Design review of a minibinder against a Rieske domain-containing protein

The starting design was a three-helix minibinder of 64 residues, set against a Rieske domain-containing protein from Alphaproteobacteria through its first two helices and the loop between them. All structures and outcomes here are computer predictions, with binding judged by a model's score for the interface and never measured.

Target sequence: MTQTGPVQENAQDHNPNNLPMRVAAVYERVIDASLARAWENVLDWEHLPHLHDSSFSSLELEEAGQWGWRARTKGVPEETSPETLIELVVDRPHSRYVSRTLAGGLPGMEIWTHFAKADERTTQIKVEFHIPHVDEDGAAKLGEIMLGLYETLWDEDERMMVERQEALDAKSKSSNTDQPQEIDLGMADALANKLPLTIELEGRPVNIVKINDRFHAYAAECPHMLAPLSDVPVDQEGCITCPWHGYRFDIRTGEVTNDKDLSLTPGFKVTLTEQHHVIVSRQ

Starting binder sequence: MSEKKAEKQIKNLIELFEDEIKKNDPSFFSKSSLQWFLFIIYSSTDSKSAKKAIKKVAKKVNKE

Here is the predicted structure of the unmutated complex.
């Protein structure tokens, strides 16, 4: 059975025992991301078990929309962490959102996040942890734990938002040419000593690696949201996994290898000349 | 976070749980809530010894 819209909208405040609430802690931060990137991040439930995999082992979505989302989550490690049902509801007129624990965890706990534009590329955040039925001493102890978690989560979120904006900026400035571009990377032996290497081809980043005595080239940006892939290691199966949303790609073919719907593009051709130079071009 | 800080948070959490059970309505701070906070500390530390301690505490809580 599917609930249409947020449970918070269809019931009281989701404090089922009408417990008194205490603000246990306040977390304040100025992040190097625009308000637009911040709102994009809030609605992106998919990144939780991937970007935040140190904190979330799984997420099972119940419902999502322009209003927010509701999901069942588990922490780490998966085998012993209790399942928690969380609902996040946006309130754009008041420039905030509220995450409420509906079941598991600490039921009735609310996390209020307020956004204020600081400038075109920075946002002030203020996070309040509202905990039901706790005295001042208990609130302080539980609040300290929540502050530690939120420092980690916001570090991960800000890094993603900064990288996302940088990729968007670079894409808007890249040169647009109809002619294929190729680049001579020099002598194979010299190149091999520098690998892995990220180059720029037709204005976009391309990774060069050597696997089993063959050179390979692949796009160094995830096709989903432009996550940088230059520092993502190639595993023993010849695949990379994007840290934002978990897309896994075979770097030799560009094909997505897990249950996702976007493949790594464009493809590249790598050839070795008679003079032992490595030439890379777009396919 | 450091091992020392994680151990302090674990100790504080256990004491809070014991106090809340004895003095307050335990329905708001259940075994599940204690375990949930324990695993938040788990995710917030790089210390292998702290993580091991959390698993031991969580196992004892389930037993009781």
């Amino acid at each position: 059975m599917t609930q249409t819209g947020p449970v918070q909208e269809n019931a009281q405040d989701h404090n089922p025992n009408n417990l008194p609430m205490r603000v246990a802690a306040v977390y304040e931060r100025v992040i190097d991301a625009s308000l637009a990137r911040a709102w994009e991040n809030v609605l992106d439930w998919e990144h939780l078990p991937h970007l935040h995999d140190s904190s979330f082992s799984s997420l099972e979505l119940e419902e999502a929309g322009q209003w927010g989302w509701r999901a069942r989550t588990k922490g780490v490690p998966e085998e012993t962490s209790p399942e928690t049902l969380i609902e996040l509801v946006v309130d754009r007129p008041h420039s905030r959102y509220v995450s409420r624990t509906l079941a598991g965890g600490l039921p009735g706990m609310e996390i209020w996040t307020h956004f204020a534009k600081a400038d075109e590329r920075t946002t002030q955040i203020k996070v309040e942890f509202h905990i039901p039925h706790v005295d001042e001493d208990g609130a302080a102890k539980l609040g300290e734990i929540m502050l530690g978690l939120y420092e980690t989560l916001w570090d991960e979120d800000e890094r993603m938002m900064v990288e996302r904006q940088e990729a968007l900026d670079a894409k808007s400035k890249s040169s647009n040419t109809d002619q294929p571009q190729e680049i001579d990377l020099g002598m194979a032996d010299a190149l091999a000593n520098k690998l892995p290497l990220t180059i720029e081809l037709e204005g976009r980043p391309v990774n060069i690696v050597k696997i089993n005595d063959r050179f390979h080239a692949y796009a160094a940006e995830c096709p989903h949201m432009l996550a940088p892939l230059s520092d993502v290691p190639v595993d023993q199966e010849g695949c990379i996994t994007c840290p934002w949303h978990g897309y896994r790609f075979d770097i030799r073919t560009g094909e997505v290898t897990n249950d996702k719907d976007l493949s790594l593009t464009p493809g590249f051709k790598v050839t070795l000349t008679e003079q032992h130079h490595v030439i890379v071009s777009r396919q | 976070m450091s091992e020392k800080k994680a151990e302090k948070q674990i100790k504080n959490l256990i004491e809070l749980f014991e106090d809340e059970i004895k003095k307050n309505d335990p329905s708001f701070f259940s075994k599940s809530s204690l375990q949930w906070f324990l695993f938040i500390i788990y995710s917030s530390t790089d210390s292998k010894s702290a993580k091991k301690a959390i698993k031991k505490v969580a196992k004892k809580v389930n037993k009781e």

On binder helix 1, Gln9, Asn12, Leu13 and Leu16 lay along a target helix carrying Gly138, Lys141, Leu142 and Ile145. From the binder's loop, Phe28 reached target Leu106 and Pro132 to Val134, while Phe29 met target Leu142. Helix 2 placed Trp36, Phe37, Ile40 and Ile41 across a hydrophobic patch of target Leu106, Met109, Leu142, Ile145, Met146 and Leu149, and its Phe39 and Tyr42 faced the target loop running from Gly75 to Pro82.

The first variant combined Gln9His and Lys11Asp in helix 1 with Lys55Ile in helix 3, and ranked about level with the start. His9 kept the contact with target Ile145 and added Glu144, Ile55 rested more fully on target Pro77, and position 11 had no steady partner either way. The extra contacts brought no net gain, so the start remained the working design.

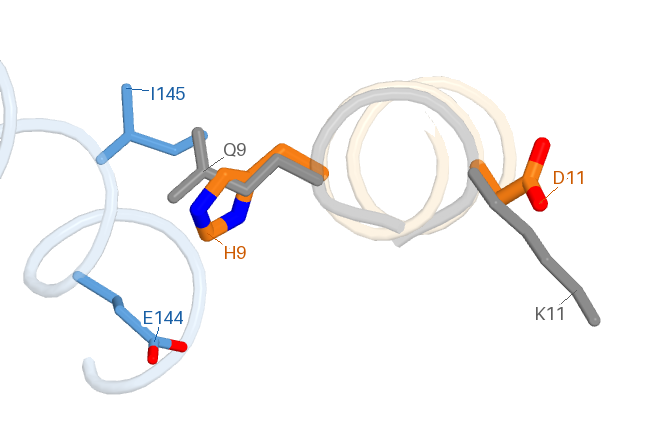
Gln9His and Lys11Asp are shown with target Glu144 and Ile145, with old side chains in gray, new ones in orange and target residues in blue. The close-ups each come from a single predicted structure, whose polar contacts are dashed; the text follows the consensus of the predictions, so the two can differ.

Trp36Met, in helix 2, left predicted binding essentially unchanged and was not kept. Methionine held on to target Gly105 and Leu106 but lost the indole's reach to Met109 and Met146. Binder Ser32 and Ser33 gained hydrogen bonds to the backbone of target Gly105, which may have offset the loss.

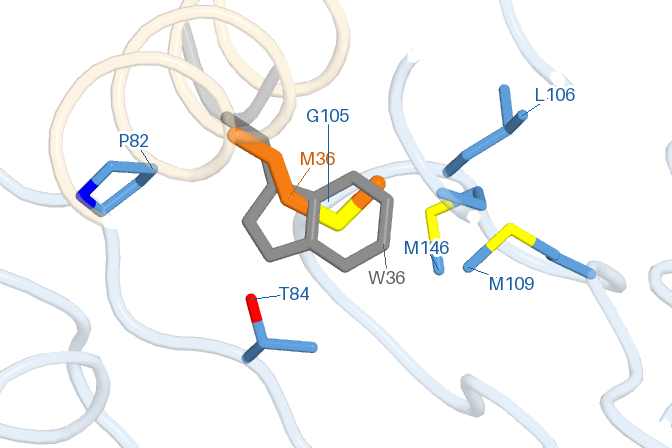
Trp36Met is shown among target Gly105, Leu106, Met109 and Met146.

Ser32Trp, Phe39Pro and Ile40Trp, all in helix 2, together ranked far lower. Ser32 had skimmed target Pro82 and Gly105, Phe39 had covered target Pro77, Thr80 and Ser81, and Ile40 had met target Ile145 and Leu149. The variant could not be placed reliably, so its contacts are unknown. Proline may have disrupted the helix, or the tryptophans may have crowded the interface.

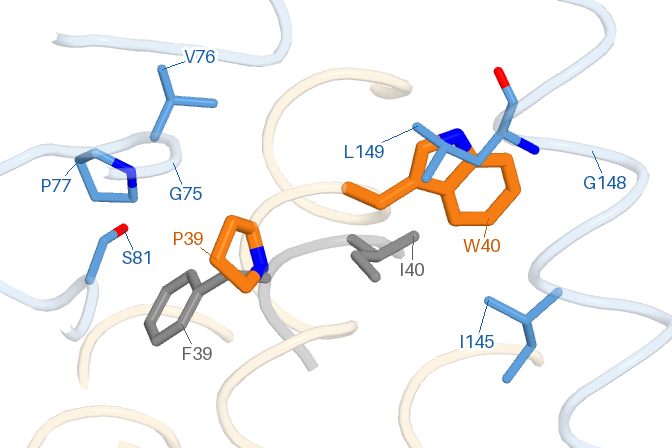
Phe39Pro and Ile40Trp are shown near target Val76, Pro77, Ile145 and Leu149.

With Phe37Tyr in helix 2, the design was predicted to bind much worse. The ring still touched target Leu106, Leu142, Ile145 and Met146, while binder Phe39 slipped from target Pro77 and Thr80 toward Gly75. The likely cost was burying a hydroxyl among nonpolar side chains that offered it no good hydrogen bond.

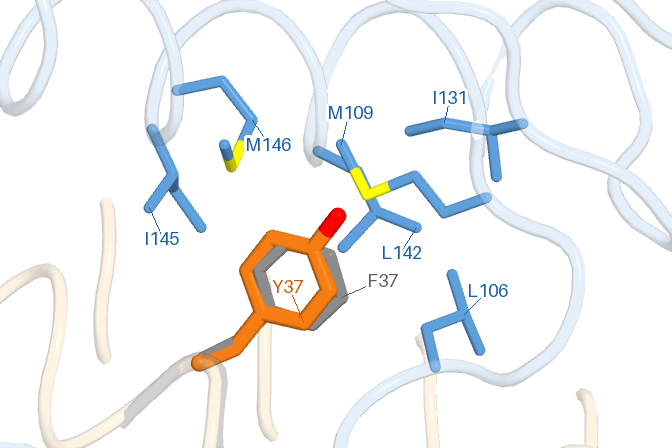
Phe37Tyr is shown with target Leu106, Leu142, Ile145 and Met146.

The loop substitutions Phe28Glu and Phe29Arg, made with Phe39Ser in helix 2, were predicted to weaken binding. Glu28 gave up the ring's contacts around target Leu106 and His133, and Arg29 left target Leu142 for Pro107. Ser39 formed hydrogen bonds to target Ser81 and the Val76 backbone. The binder shifted, and helix 1 lost its hold on target Ile145. Replacing the loop's hydrophobic rings with charges is a plausible cause, though it was not tested separately.

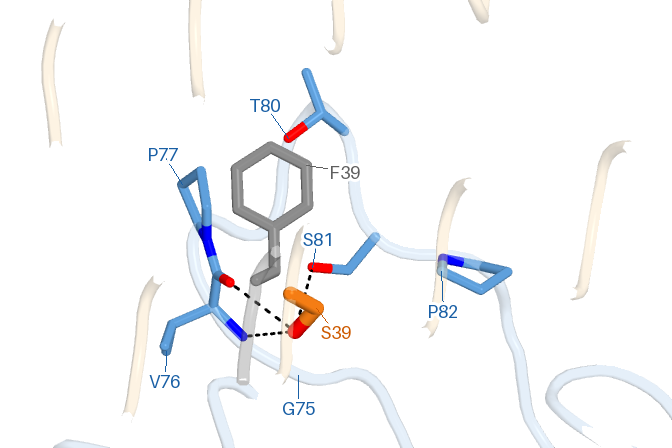
Phe39Ser is shown beside target Val76, Pro77, Thr80 and Ser81.

Leu13Phe, in helix 1, was far inferior by the score. Leucine had rested against target Ile145, whereas phenylalanine found no steady contact, and binder Phe37 also lost target Ile145 and Met146. The ring was probably too bulky for this position and disturbed the neighbouring hydrophobic cluster.

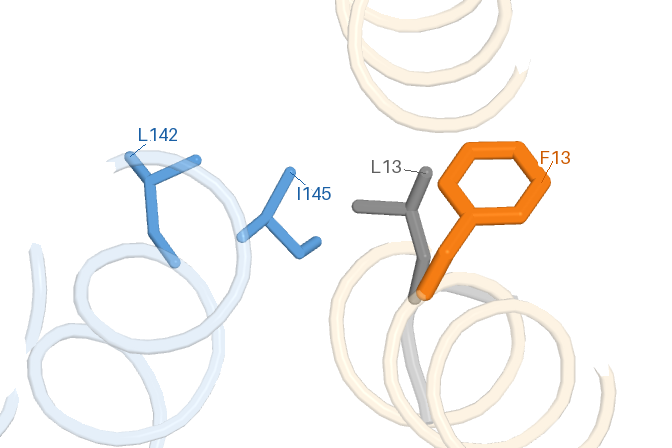
Leu13Phe is shown with target Leu142 and Ile145.

Ser44Ile, in helix 2, was predicted to bind better. Serine had only grazed target Gly148 and Leu149, and isoleucine settled against both, while binder Leu16 picked up target Lys141. A glycine leaves open space on a helix surface, which the larger side chain probably filled. This variant became the working design.

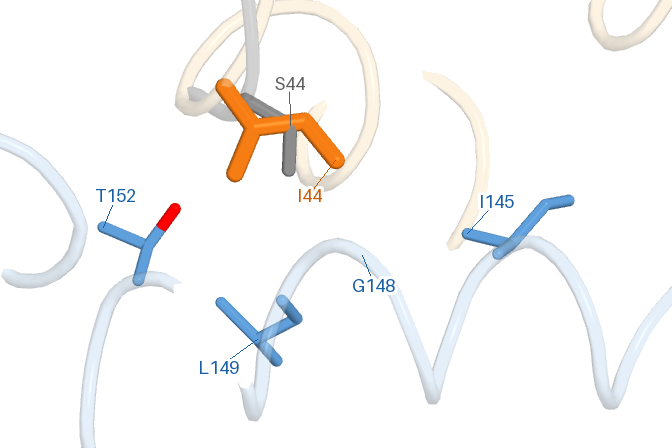
Ser44Ile is shown facing target Ile145, Gly148, Leu149 and Thr152.

Asp25Thr, in the binder's loop, made no appreciable difference to the ranking and was not carried forward. Neither side chain engaged the target steadily. Contacts of binder Leu16 with target Lys141 and binder Phe28 with target Ile131 dropped away at no evident cost.

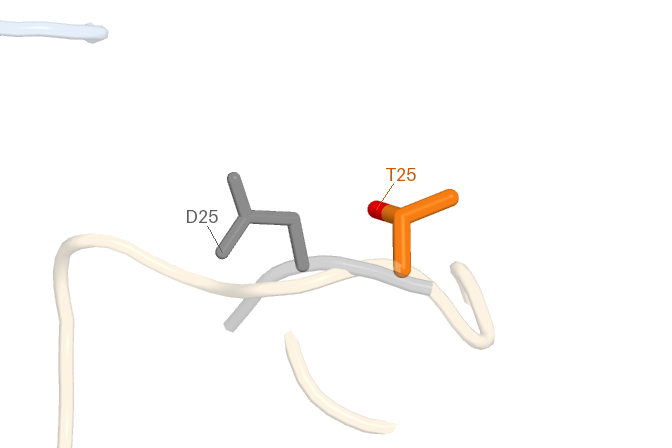
Asp25Thr is shown with no target residue close enough to be drawn.

Leu13Asn ranked far lower than the working design. No dependable pose emerged, so the fate of the contact with target Ile145 is unknown. Asparagine is close to leucine in size but polar, which suggests that this helix 1 position needed hydrophobic character, whether for the interface or for the binder's own fold.

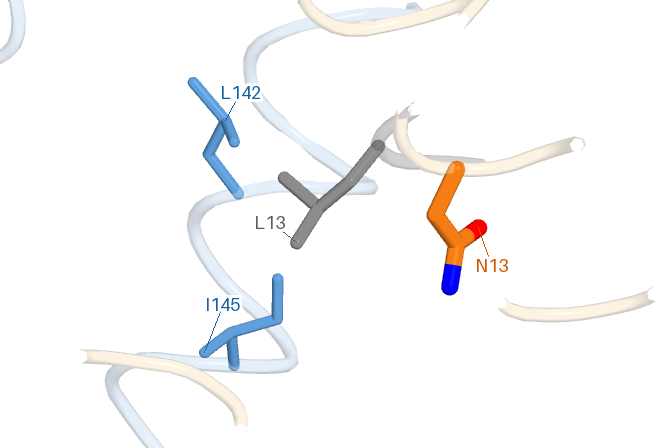
Leu13Asn is laid onto the earlier design's pose beside target Leu142 and Ile145.

A variant carrying Asp25Phe, Phe29Arg and Phe39Ser was predicted to bind much worse. In the loop, Phe25 newly reached target Val134, Gly138 and Leu142, while Arg29 lost Leu142 and found no replacement. Ser39 again bonded to target Val76 and Ser81. The binder moved, and despite a new salt bridge from its Glu20 to target Lys141, its Gln9, Asn12 and Leu13 lost their contacts with the target helix. The gains apparently could not make up for unseating helix 1.

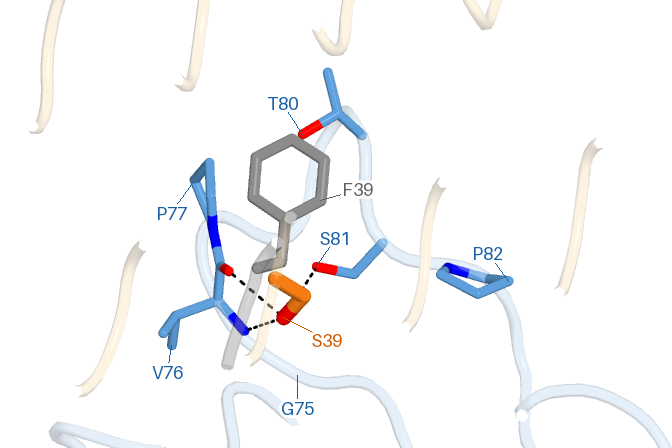
Phe39Ser is shown against the target loop that includes Val76, Pro77 and Ser81.

Leu13Val in helix 1, with Ser33Gly and Phe39Thr in helix 2, scored on a par with the working design and was not adopted. Val13 only brushed target Leu142 and Ile145. Gly33 used its own backbone to keep a hydrogen bond to target Gly105, and Thr39 touched target Val76 and Ser81 in place of Pro77 and Thr80. Smaller residues were thus tolerated at these positions, at least in combination.

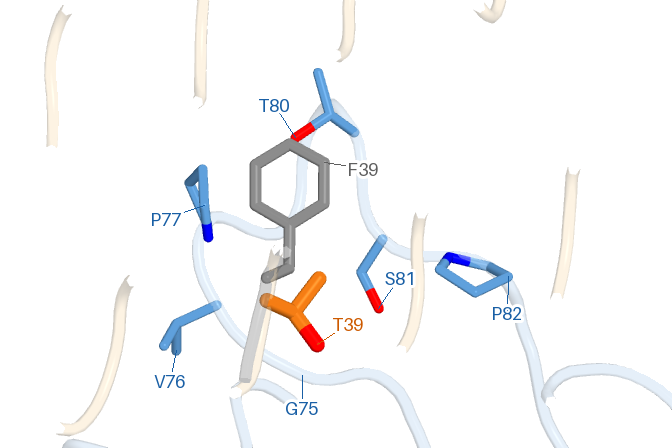
Phe39Thr is shown with target Val76, Pro77, Thr80 and Ser81.

Trp36Gln was inferior by the score. Glutamine retained target Gly105 but lost Leu106, Met109 and Met146. Since the similarly sized methionine had kept Leu106 and been tolerated, nonpolar character seemed to matter more here than the full bulk of tryptophan.

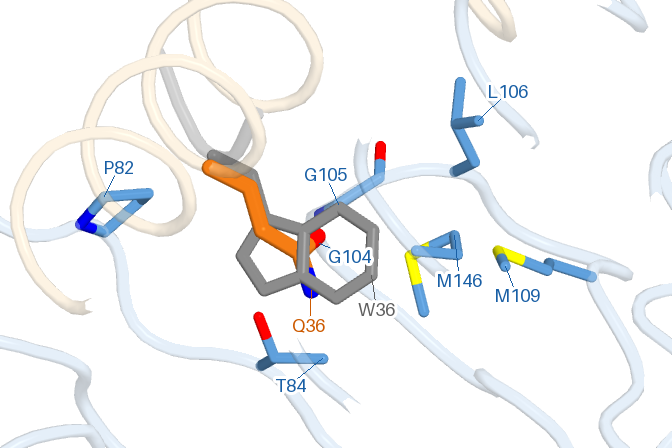
Trp36Gln is shown among target Gly105, Leu106, Met109 and Met146.

Predicted binding held steady with Ile44Gln. Glutamine lay against target Gly148 and Leu149 as isoleucine had, and added a hydrogen bond to target Thr152, while a few contacts elsewhere rearranged. The position appeared to reward a longer reach than serine's and to accept a polar tip. Ile44 stayed in the working design.

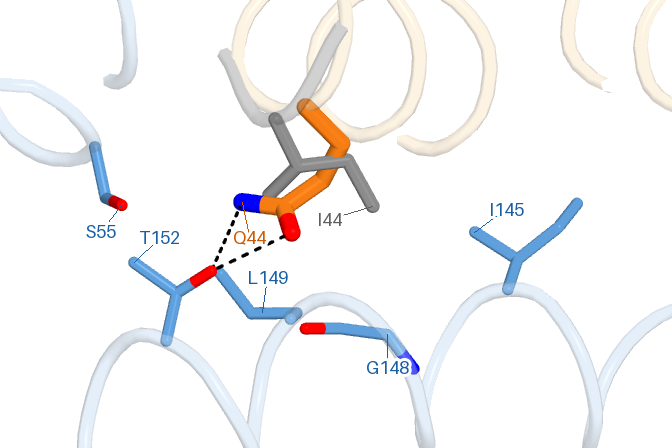
Ile44Gln is shown near target Gly148, Leu149 and Thr152.

Together, Lys5His and Leu16Ala in helix 1 and Phe39Met in helix 2 ranked far lower. His5 lost a marginal contact with target Glu144, Ala16 reached none of leucine's target partners (Gly138, Lys141 and Leu142), and Met39 touched target Gly75 instead of Pro77 and Thr80. The binder shifted, pulling its Gln9, Asn12 and Leu13 away from their partners. Losing Leu16 as an anchor is a reasonable explanation, but the other substitutions may have contributed.

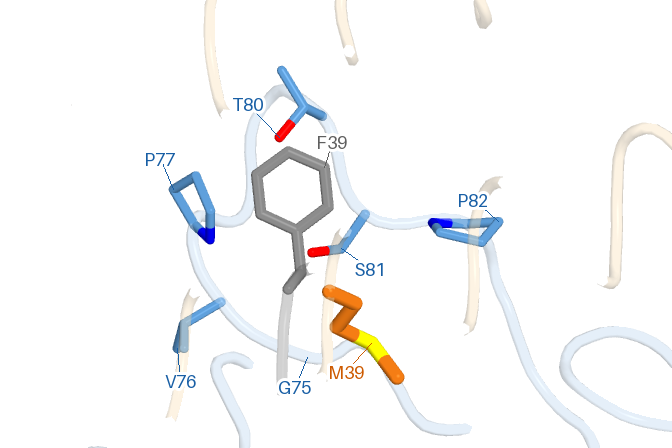
Phe39Met is shown beside target Gly75, Pro77 and Thr80.

Ser33Asn, early in helix 2, was predicted to weaken binding greatly. Asparagine kept the hydrogen bond to the backbone of target Gly105 and added contact with Leu106, while binder Phe29 lost target Leu142. These contacts do not explain so large a drop. Given the earlier tolerance of glycine, there may be room only for a small residue.

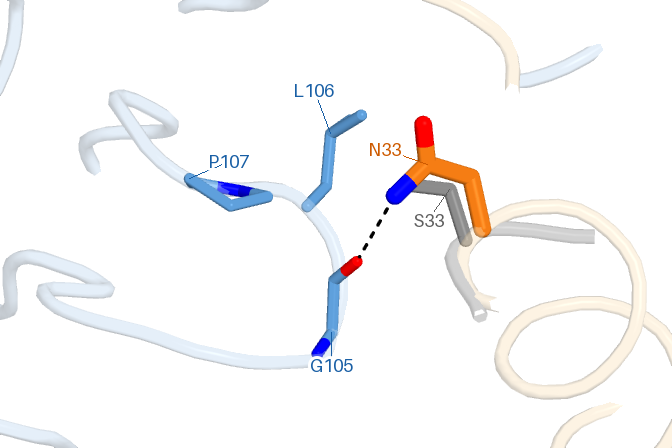
Ser33Asn is shown with target Gly105, Leu106 and Pro107.

Gln9His in helix 1, joined by Phe39Ser and Tyr42Asn in helix 2, ranked higher and became the working design. His9 kept glutamine's contacts with target Glu144 and Ile145. Where aromatic rings had leaned on the target loop, Ser39 and Asn42 each formed a hydrogen bond to the backbone of target Val76, with Asn42 still touching Pro77. Binder Lys5 gained a salt bridge to target Glu144, and binder Ser32 and Ser33 added bonds to target Gly105, although binder Leu16 and Phe28 shed some contacts. Short polar side chains plausibly suited the loop's exposed backbone. No single substitution can be credited, since His9 had appeared in a neutral variant, Ser39 in poorer ones that also carried Phe29Arg, and Asn42 only here.

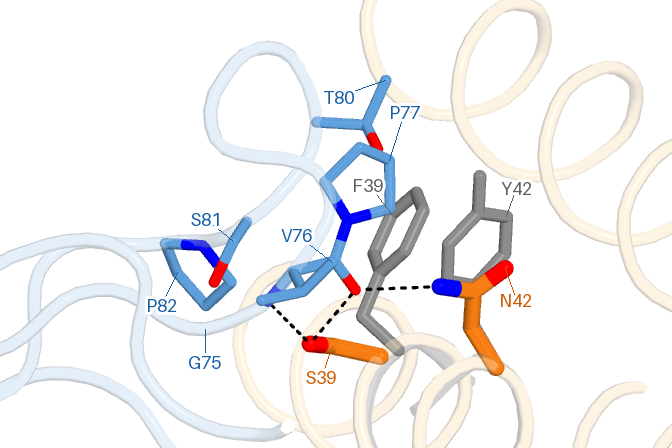
Phe39Ser and Tyr42Asn are shown with target Val76, Pro77, Thr80 and Ser81.

That variant was the best design overall. It differed from the start by Gln9His, Phe39Ser, Tyr42Asn and Ser44Ile, was predicted to bind better, and had a confidently modelled interface.

Final binder sequence: MSEKKAEKHIKNLIELFEDEIKKNDPSFFSKSSLQWFLSIINSITDSKSAKKAIKKVAKKVNKE

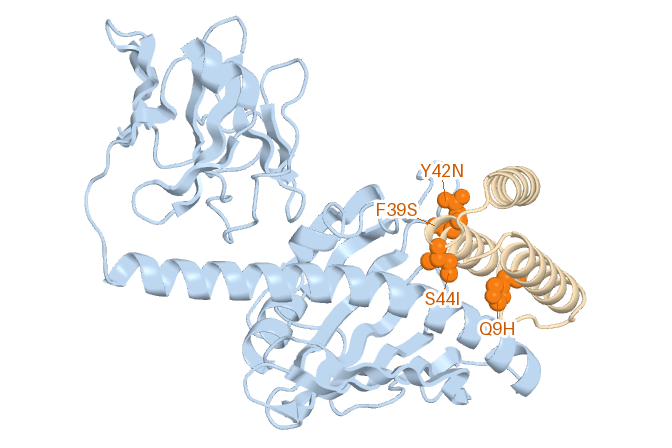
The whole final complex is shown with the target in pale blue, the binder in pale orange and the side chains that differ from the start as orange spheres.

The predictions favored a hydrophobic centre over target Leu106, Leu142, Ile145, Met146 and Leu149. On the binder, this meant phenylalanine at 37, tryptophan or methionine at 36, and a modest aliphatic residue at 13, where leucine served and valine was tolerated in combination. Leu16, Phe28, Phe29 and Ile40 also appeared worth keeping, though they were only replaced alongside other substitutions. Around that centre, the predictions favored a small residue at 33 bonding to target Gly105, isoleucine or glutamine at 44 covering target Gly148 and Leu149, and, in the company of His9, short polar residues at 39 and 42 bonding to the backbone of target Val76. They disfavored a hydroxyl on the ring at 37, an amide at 13, 33 or 36, an aromatic ring at 13, and combinations that drew helix 1 away from target Ile145.